The target is a DUF3597 domain-containing protein from Pseudomonadota.

Target sequence: MDVVGKLEDLAARHPEKLNWKTSIVDLLKLLDLDSSPQARKELAGELGCPPEKMGDSAQMNTWLHKAVLQKLAENGGNVPPELLH

Starting binder sequence: SKELRRELTQFIKAARRQMLINIILVKLALVDGDPNSASVKAARRRGKRDFKAMTKYANKLFRKLRKAGLKDELKELKDLEKEQDALFEEYSAQ

The two are predicted to dock like this:
């Protein structure tokens, strides 16, 4: 599955301009998922976020964005390497 | 037991992670608007297979926890199963 192509199609239809390539909040909004601070913290824990990053929202969010894209790539998504760094 | 507690914690995390990823994959497959496409059918088969595997493993872990008398852990596993059943039901309705 072309994950980036599908996300671009969703973004083109979305009433807000969502910066899903760089923002986990916008990626979750684009997917119609709970993007609240508590939901992100729970998801980060579920994906294995290092404890030292859990205490800083910016570090946690950067890690979480990459982790979600990595899991999609591992589960049959085609995700360009430049989005997984 | 400490080992069974660790096994439960890891299973809860894995179950929640796998369900979320499968929900996302179905959402992405449906973007083209053809619910009968090969990619939608494949994404739904993956989700159903993973849900069955989760349920089978949960039943096995439930028996271990019951045999060990770990009542709090049994409640956590039951709560996870209710959550996962509700998510699968909503996901299957798309």
């Amino acid at each position: 599955m072309d994950v980036v192509g599908k996300l671009e199609d969703l973004a083109a239809r979305h009433p807000e301009k969502l910066n899903w390539k760089t923002s986990i909040v916008d990626l979750l909004k684009l997917l119609d998922l709970d993007s609240s601070p508590q939901a992100r913290k729970e998801l980060a824990g579920e994906l294995g976020c290092p404890p030292e990053k859990m205490g800083d929202s910016a570090q946690m969010n950067t890690w979480l964005h990459k982790a979600v894209l990595q899991k999609l790539a591992e589960n049959g998504g085609n995700v360009p390497p430049e989005l997984l760094h | 037991s400490k080992e069974l507690r660790r096994e439960l914690t890891q299973f809860i995390k894995a179950a929640r992670r796998q369900m979320l990823i499968n929900i996302i994959l179905v959402k992405l497959a449906l973007v083209d608007g053809d619910p009968n496409s090969a990619s939608v059918k494949a994404a739904r088969r993956r989700g159903k297979r993973d849900f069955k595997a989760m349920t089978k493993y949960a039943n096995k872990l439930f028996r271990k926890l019951r045999k060990a008398g770990l009542k709090d852990e049994l409640k956590e596993l039951k709560d996870l199963e209710k959550e996962q059943d509700a998510l699968f039901e909503e996901y299957s309705a798309q």

All structures and mutation effects described here are computed predictions, not measurements.

What does K13→R do to the binder's first helix, where the lysine rests against target E46? It is predicted to be harmless but no help, so the starting design remains the running best. The arginine only grazes target G45, which suggests that the exact contact made here matters little.

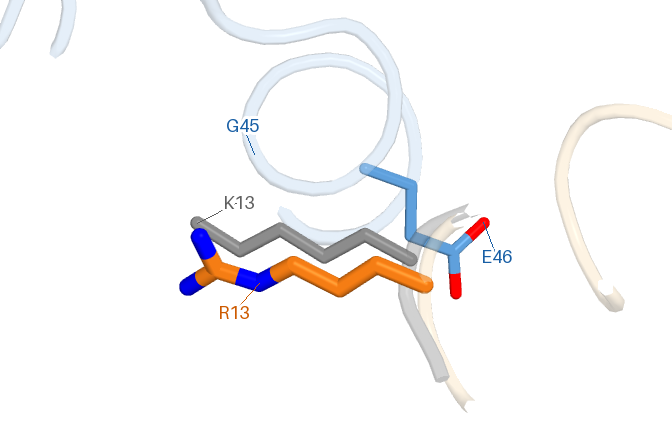
K13→R, with the old side chain in gray, the new one in orange and target G45 and E46 in blue. Throughout, dashed lines are the polar contacts of just the one model drawn; the text follows the consensus of the predictions, so the two can differ.

On the binder's second helix, R46 just reaches target N75 and G76, so how does R46→Y fare? The design ranks worse and is set aside. Tyrosine keeps only a faint contact with N75, and its stiff, uncharged ring may suit this polar spot less well than a flexible, positive side chain.

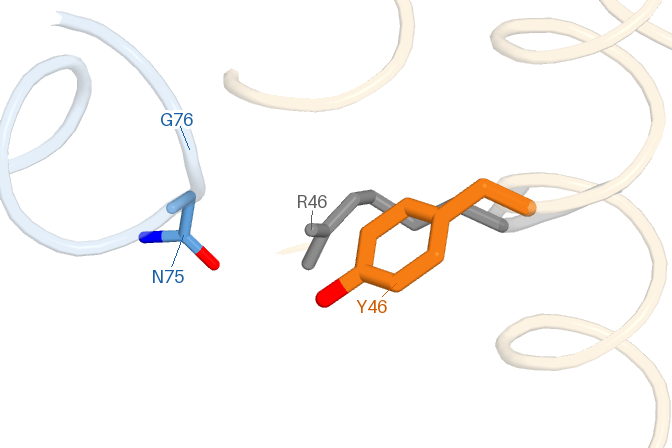
R46→Y beside target N75 and G76.

Binder L25, on the first helix, lies against target M1, L72 and N75. What follows from L25→D? Predicted affinity is far lower, and the leucine stays. The mutant cannot be placed reliably on the target, probably because a short, charged side chain loses the nonpolar contact and is costly to bury beside methionine and leucine.

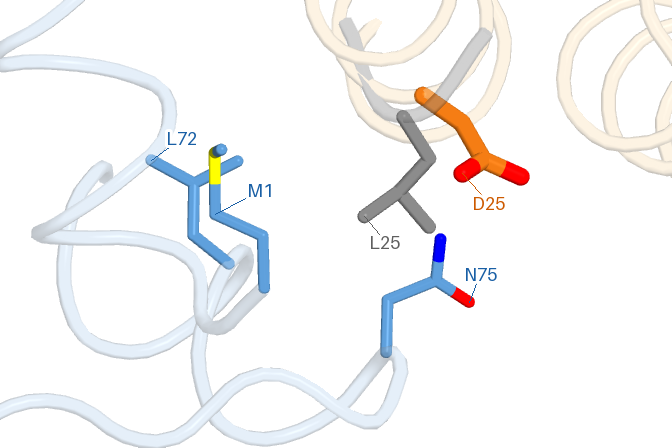
L25→D with target M1, L72 and N75.

One turn along, binder L28 nestles among target M1, V3, K6, L7 and L31. How does L28→F compare? It brings a large predicted loss and is dropped. No dependable binding arrangement emerges. Since phenylalanine is also hydrophobic, the likely difficulty is fitting a broad, flat ring into a space that suits leucine.

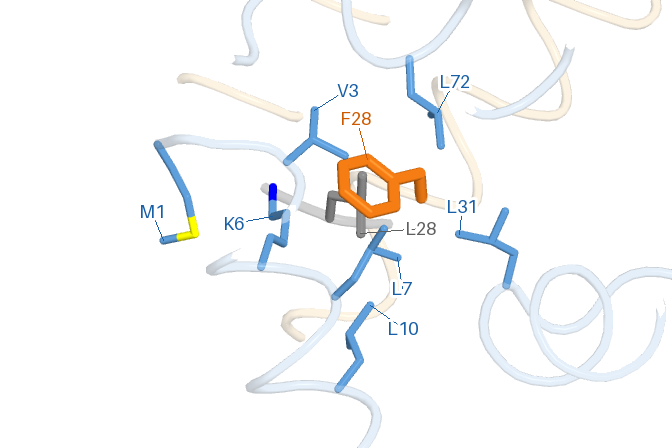
L28→F among target M1, V3, K6, L7, L10, L31 and L72.

Binder V31 contacts target K6, D9 and L10, while its backbone hydrogen-bonds to target R13. What happens with V31→W? Computed binding goes down sharply, so valine is retained. The binder's placement becomes uncertain, perhaps because tryptophan is too bulky to let the end of the helix sit close to the target.

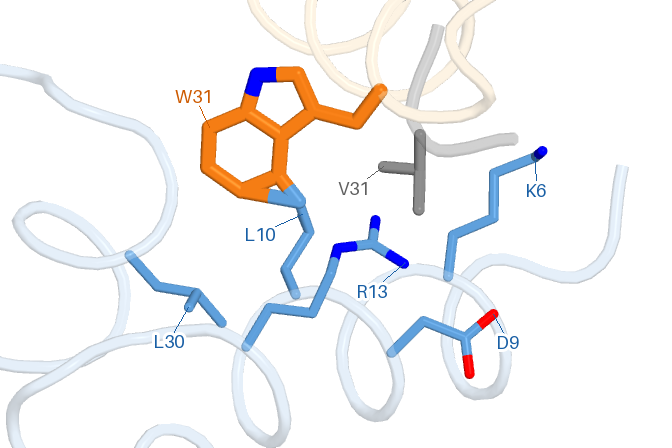
V31→W near target K6, D9, L10, R13 and L30.

And what of V31→E, at the same contact with target K6, D9 and L10? This design also ranks far worse than the running best, with no trustworthy model of the complex. Glutamate could in principle pair with K6, but it would also put a charge next to acidic D9 and nonpolar L10. Together, the two mutations suggest a need for a compact, nonpolar side chain.

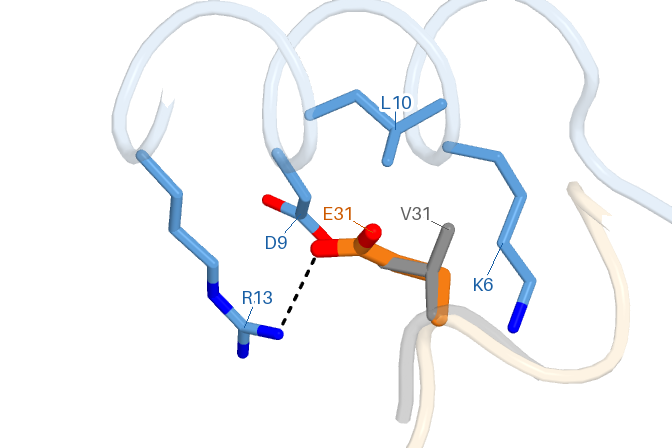
V31→E near target K6, D9, L10 and R13.

Binder A29 only brushes target M1 and K6, so what comes of A29→F? The mutation is predicted to be very harmful and is not kept. There is no credible bound structure to inspect, but the ring may crowd either the target or the binder's own helices. A light contact need not mean there is room to spare.

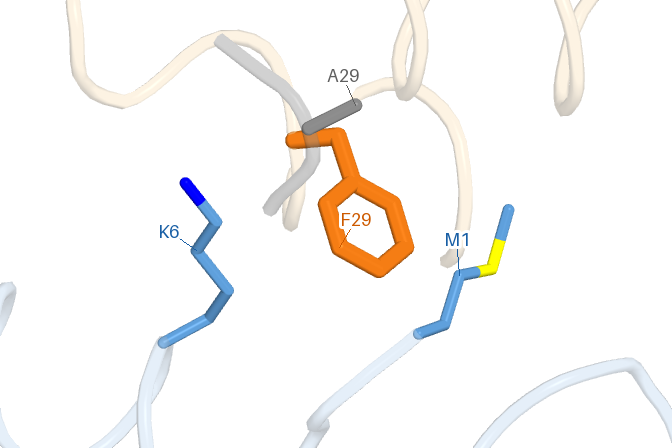
A29→F alongside target M1 and K6.

Back at binder L25, which meets target M1, L72 and N75, how does L25→S do? The predicted loss is again large, and the running best is unchanged. The binder has no well-defined position on the target. Serine is neutral, so charge alone cannot explain both results at this position, and the more likely common cause is the removal of leucine's hydrophobic bulk.

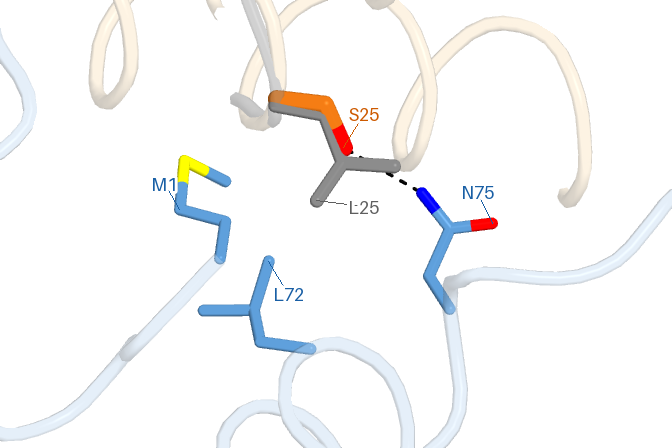
L25→S with target M1, L72 and N75.

What does R46→K make of the binder arginine's glancing contact with target N75 and G76? The design ranks better and becomes the running best. Lysine lies against N75 and forms a hydrogen bond with it. Its slim, flexible chain apparently positions a donor where neither arginine nor tyrosine does.

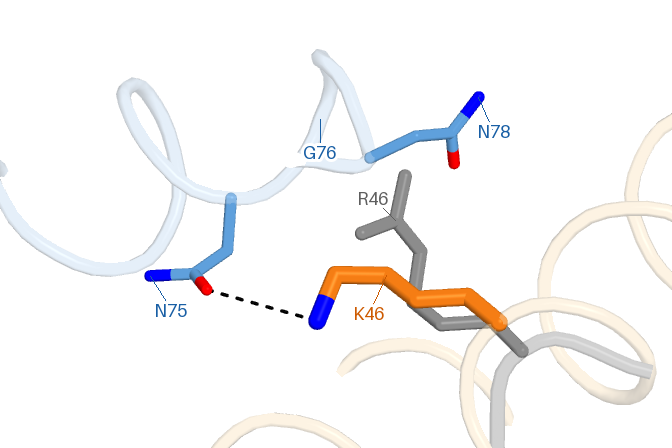
R46→K beside target N75, G76 and N78.

Binder F62, on the second helix, has no lasting contact with the target. Does F62→R matter? Predicted affinity is about the same, and the mutation is not carried forward. Arginine does not engage the target either. Elsewhere, binder L25 loses touch with target N75, seemingly at little cost.

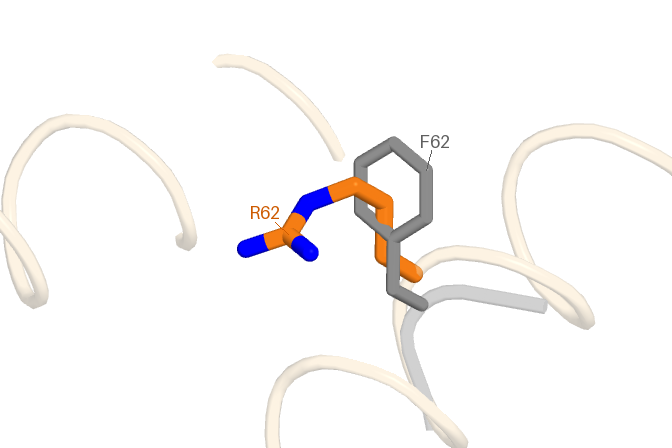
F62→R, with no target residue near enough to be drawn.

Binder I21 sits against target K71, L72 and N75, so what is the effect of I21→T? Computed binding goes down steeply, and isoleucine stays. The complex can no longer be modelled with confidence. Threonine branches near the backbone as isoleucine does, but it is smaller and polar, so it probably covers L72 and the hydrocarbon stem of K71 poorly.

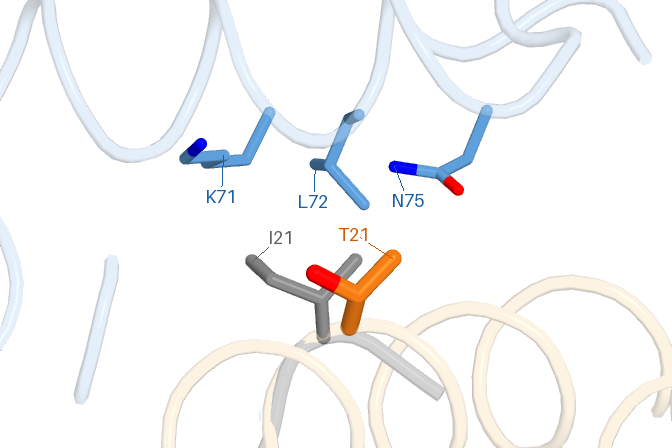
I21→T facing target K71, L72 and N75.

How about I24→L, where the binder's isoleucine meets target L31, L33 and L72? The design ranks far worse and is discarded. Leucine touches the same target residues, but its neighbors change: binder I21 loses target L72, binder K27 loses its hydrogen bond to the backbone of target L31, and binder L28 trades target L31 for L72. Moving a single branch point seems enough to disturb the fit along the helix.

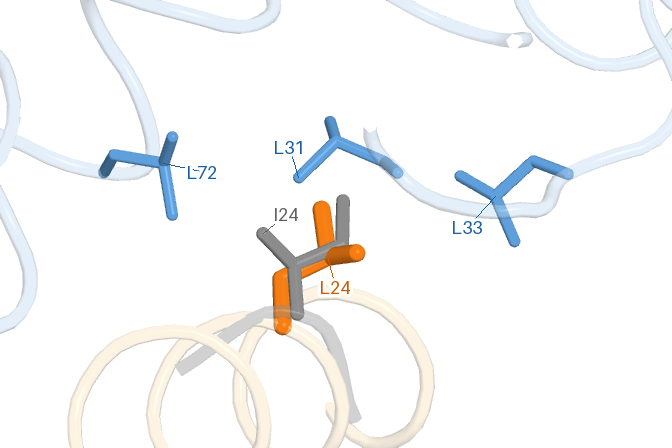
I24→L against target L31, L33 and L72.

Binder S39, on the second helix, makes no consistent contact with the target. What does S39→E do? It gives a predicted gain and joins K46 in the running best. Glutamate reaches target M1 and forms a salt bridge with target K6, although binder L25 loses its contact with M1 in this model. The added reach and complementary charge plausibly outweigh that loss.

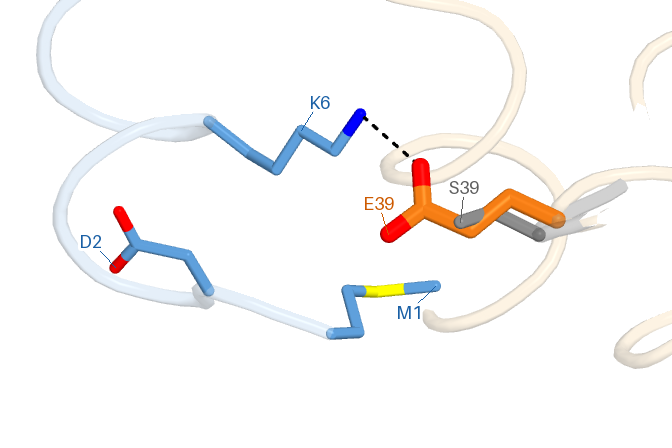
S39→E near target M1, D2 and K6.

Binder R17 hydrogen-bonds to the backbone of target E46 and leans on target L47 and K71, close to that lysine's positive charge. How does R17→V turn out? Predicted affinity is much higher, making this the new running best. Valine gives up the hydrogen bond but fits against E46, L47 and K71, and binder R16 gains a salt bridge with E46. Relief of charge repulsion, a snug nonpolar fit and the new salt bridge may all contribute.

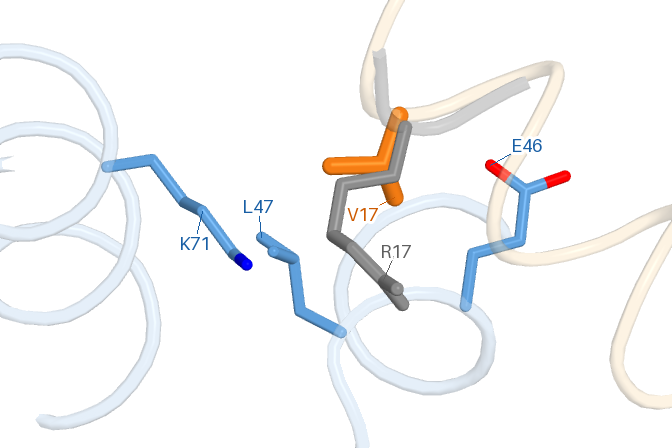
R17→V with target E46, L47 and K71.

Binder L20 rests on target L33 and L43, so where does L20→K lead? Computed binding goes down, and leucine is kept. Lysine still touches L43 and adds a salt bridge with target E46, but it leaves L33. The new charge pair probably cannot repay the lost hydrophobic contact, especially as E46 already has a partner in binder R16.

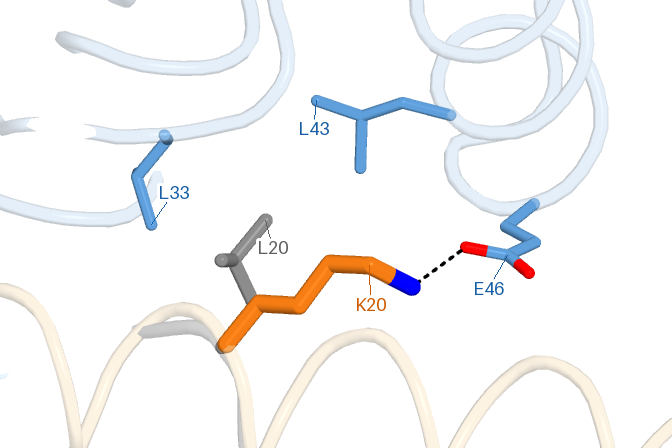
L20→K with target L33, L43 and E46.

Binder R16 both lies along target E46 and pairs with its charge. What changes with R16→K? The design ranks about level with the running best, which keeps its arginine. Lysine preserves the contact and the salt bridge, suggesting that either long, positive side chain can serve.

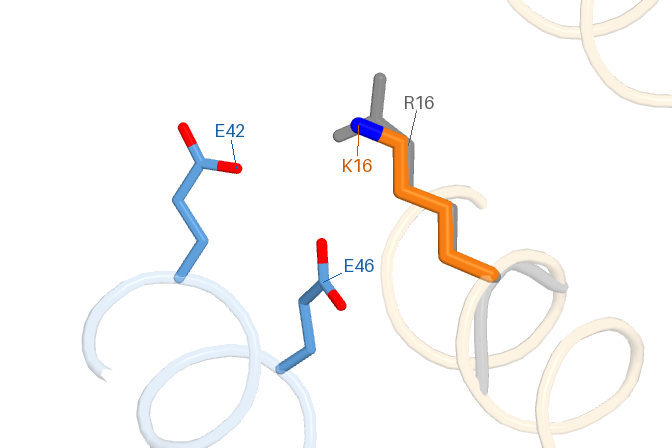
R16→K beside target E42 and E46.

What does L28→E do at the binder leucine's seat among target M1, V3, K6, L7 and L31? Predicted affinity is far lower, and the mutation is left out. No reliable bound arrangement is found. Despite the nearby K6, the site is mostly hydrophobic, so burying a carboxylate is probably costly. Taken with L28→F, this points to a need for both nonpolar character and a matching shape.

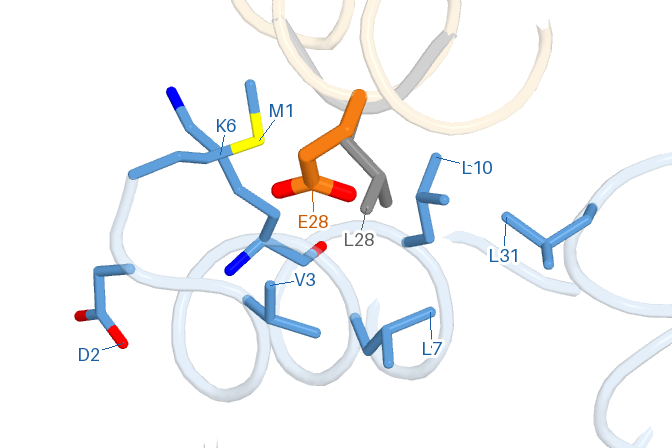
L28→E, laid onto the earlier design's pose, with target M1, D2, V3, K6, L7, L10 and L31.

The best design overall carries R17→V/S39→E/R46→K. It ranks far better than the start, and its interface is predicted with confidence.

Final binder sequence: SKELRRELTQFIKAARVQMLINIILVKLALVDGDPNSAEVKAARRKGKRDFKAMTKYANKLFRKLRKAGLKDELKELKDLEKEQDALFEEYSAQ

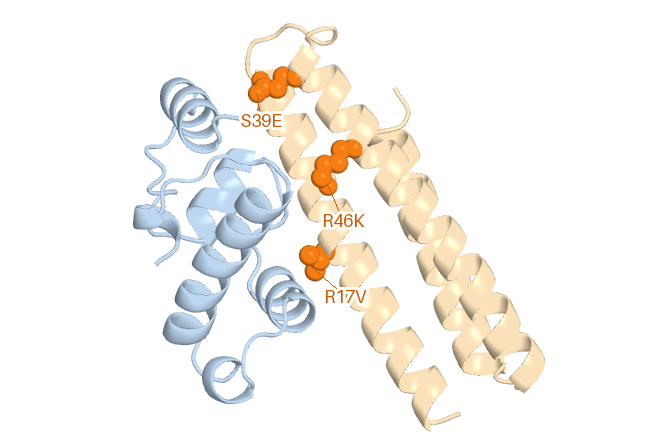
The whole final complex, with the target in pale blue, the binder in pale orange and the side chains of R17→V/S39→E/R46→K as orange spheres.

Against this target, the predictions favor a helix with a closely fitted aliphatic face. Binder L20, I21, I24, L25, L28 and V31 carry the interface, covering a leucine-rich target surface that includes L7, L10, L31, L33, L43 and L72. At binder position 17, valine extends that face and is much preferred to arginine beside target K71.

Around this core, the predictions favor polar side chains that reach a suitable partner: arginine or lysine at binder position 16 for target E46, glutamate at 39 for target K6, and lysine at 46 for target N75. Binder Q18 and K27 add modelled hydrogen bonds and D32 a salt bridge, though none of these is tested by mutation, while positions 13 and 62 tolerate arginine. The changes to avoid are charged or small polar residues on the aliphatic face, aromatic rings at binder positions 28, 29, 31 and 46, and even the subtle switch from isoleucine to leucine at 24.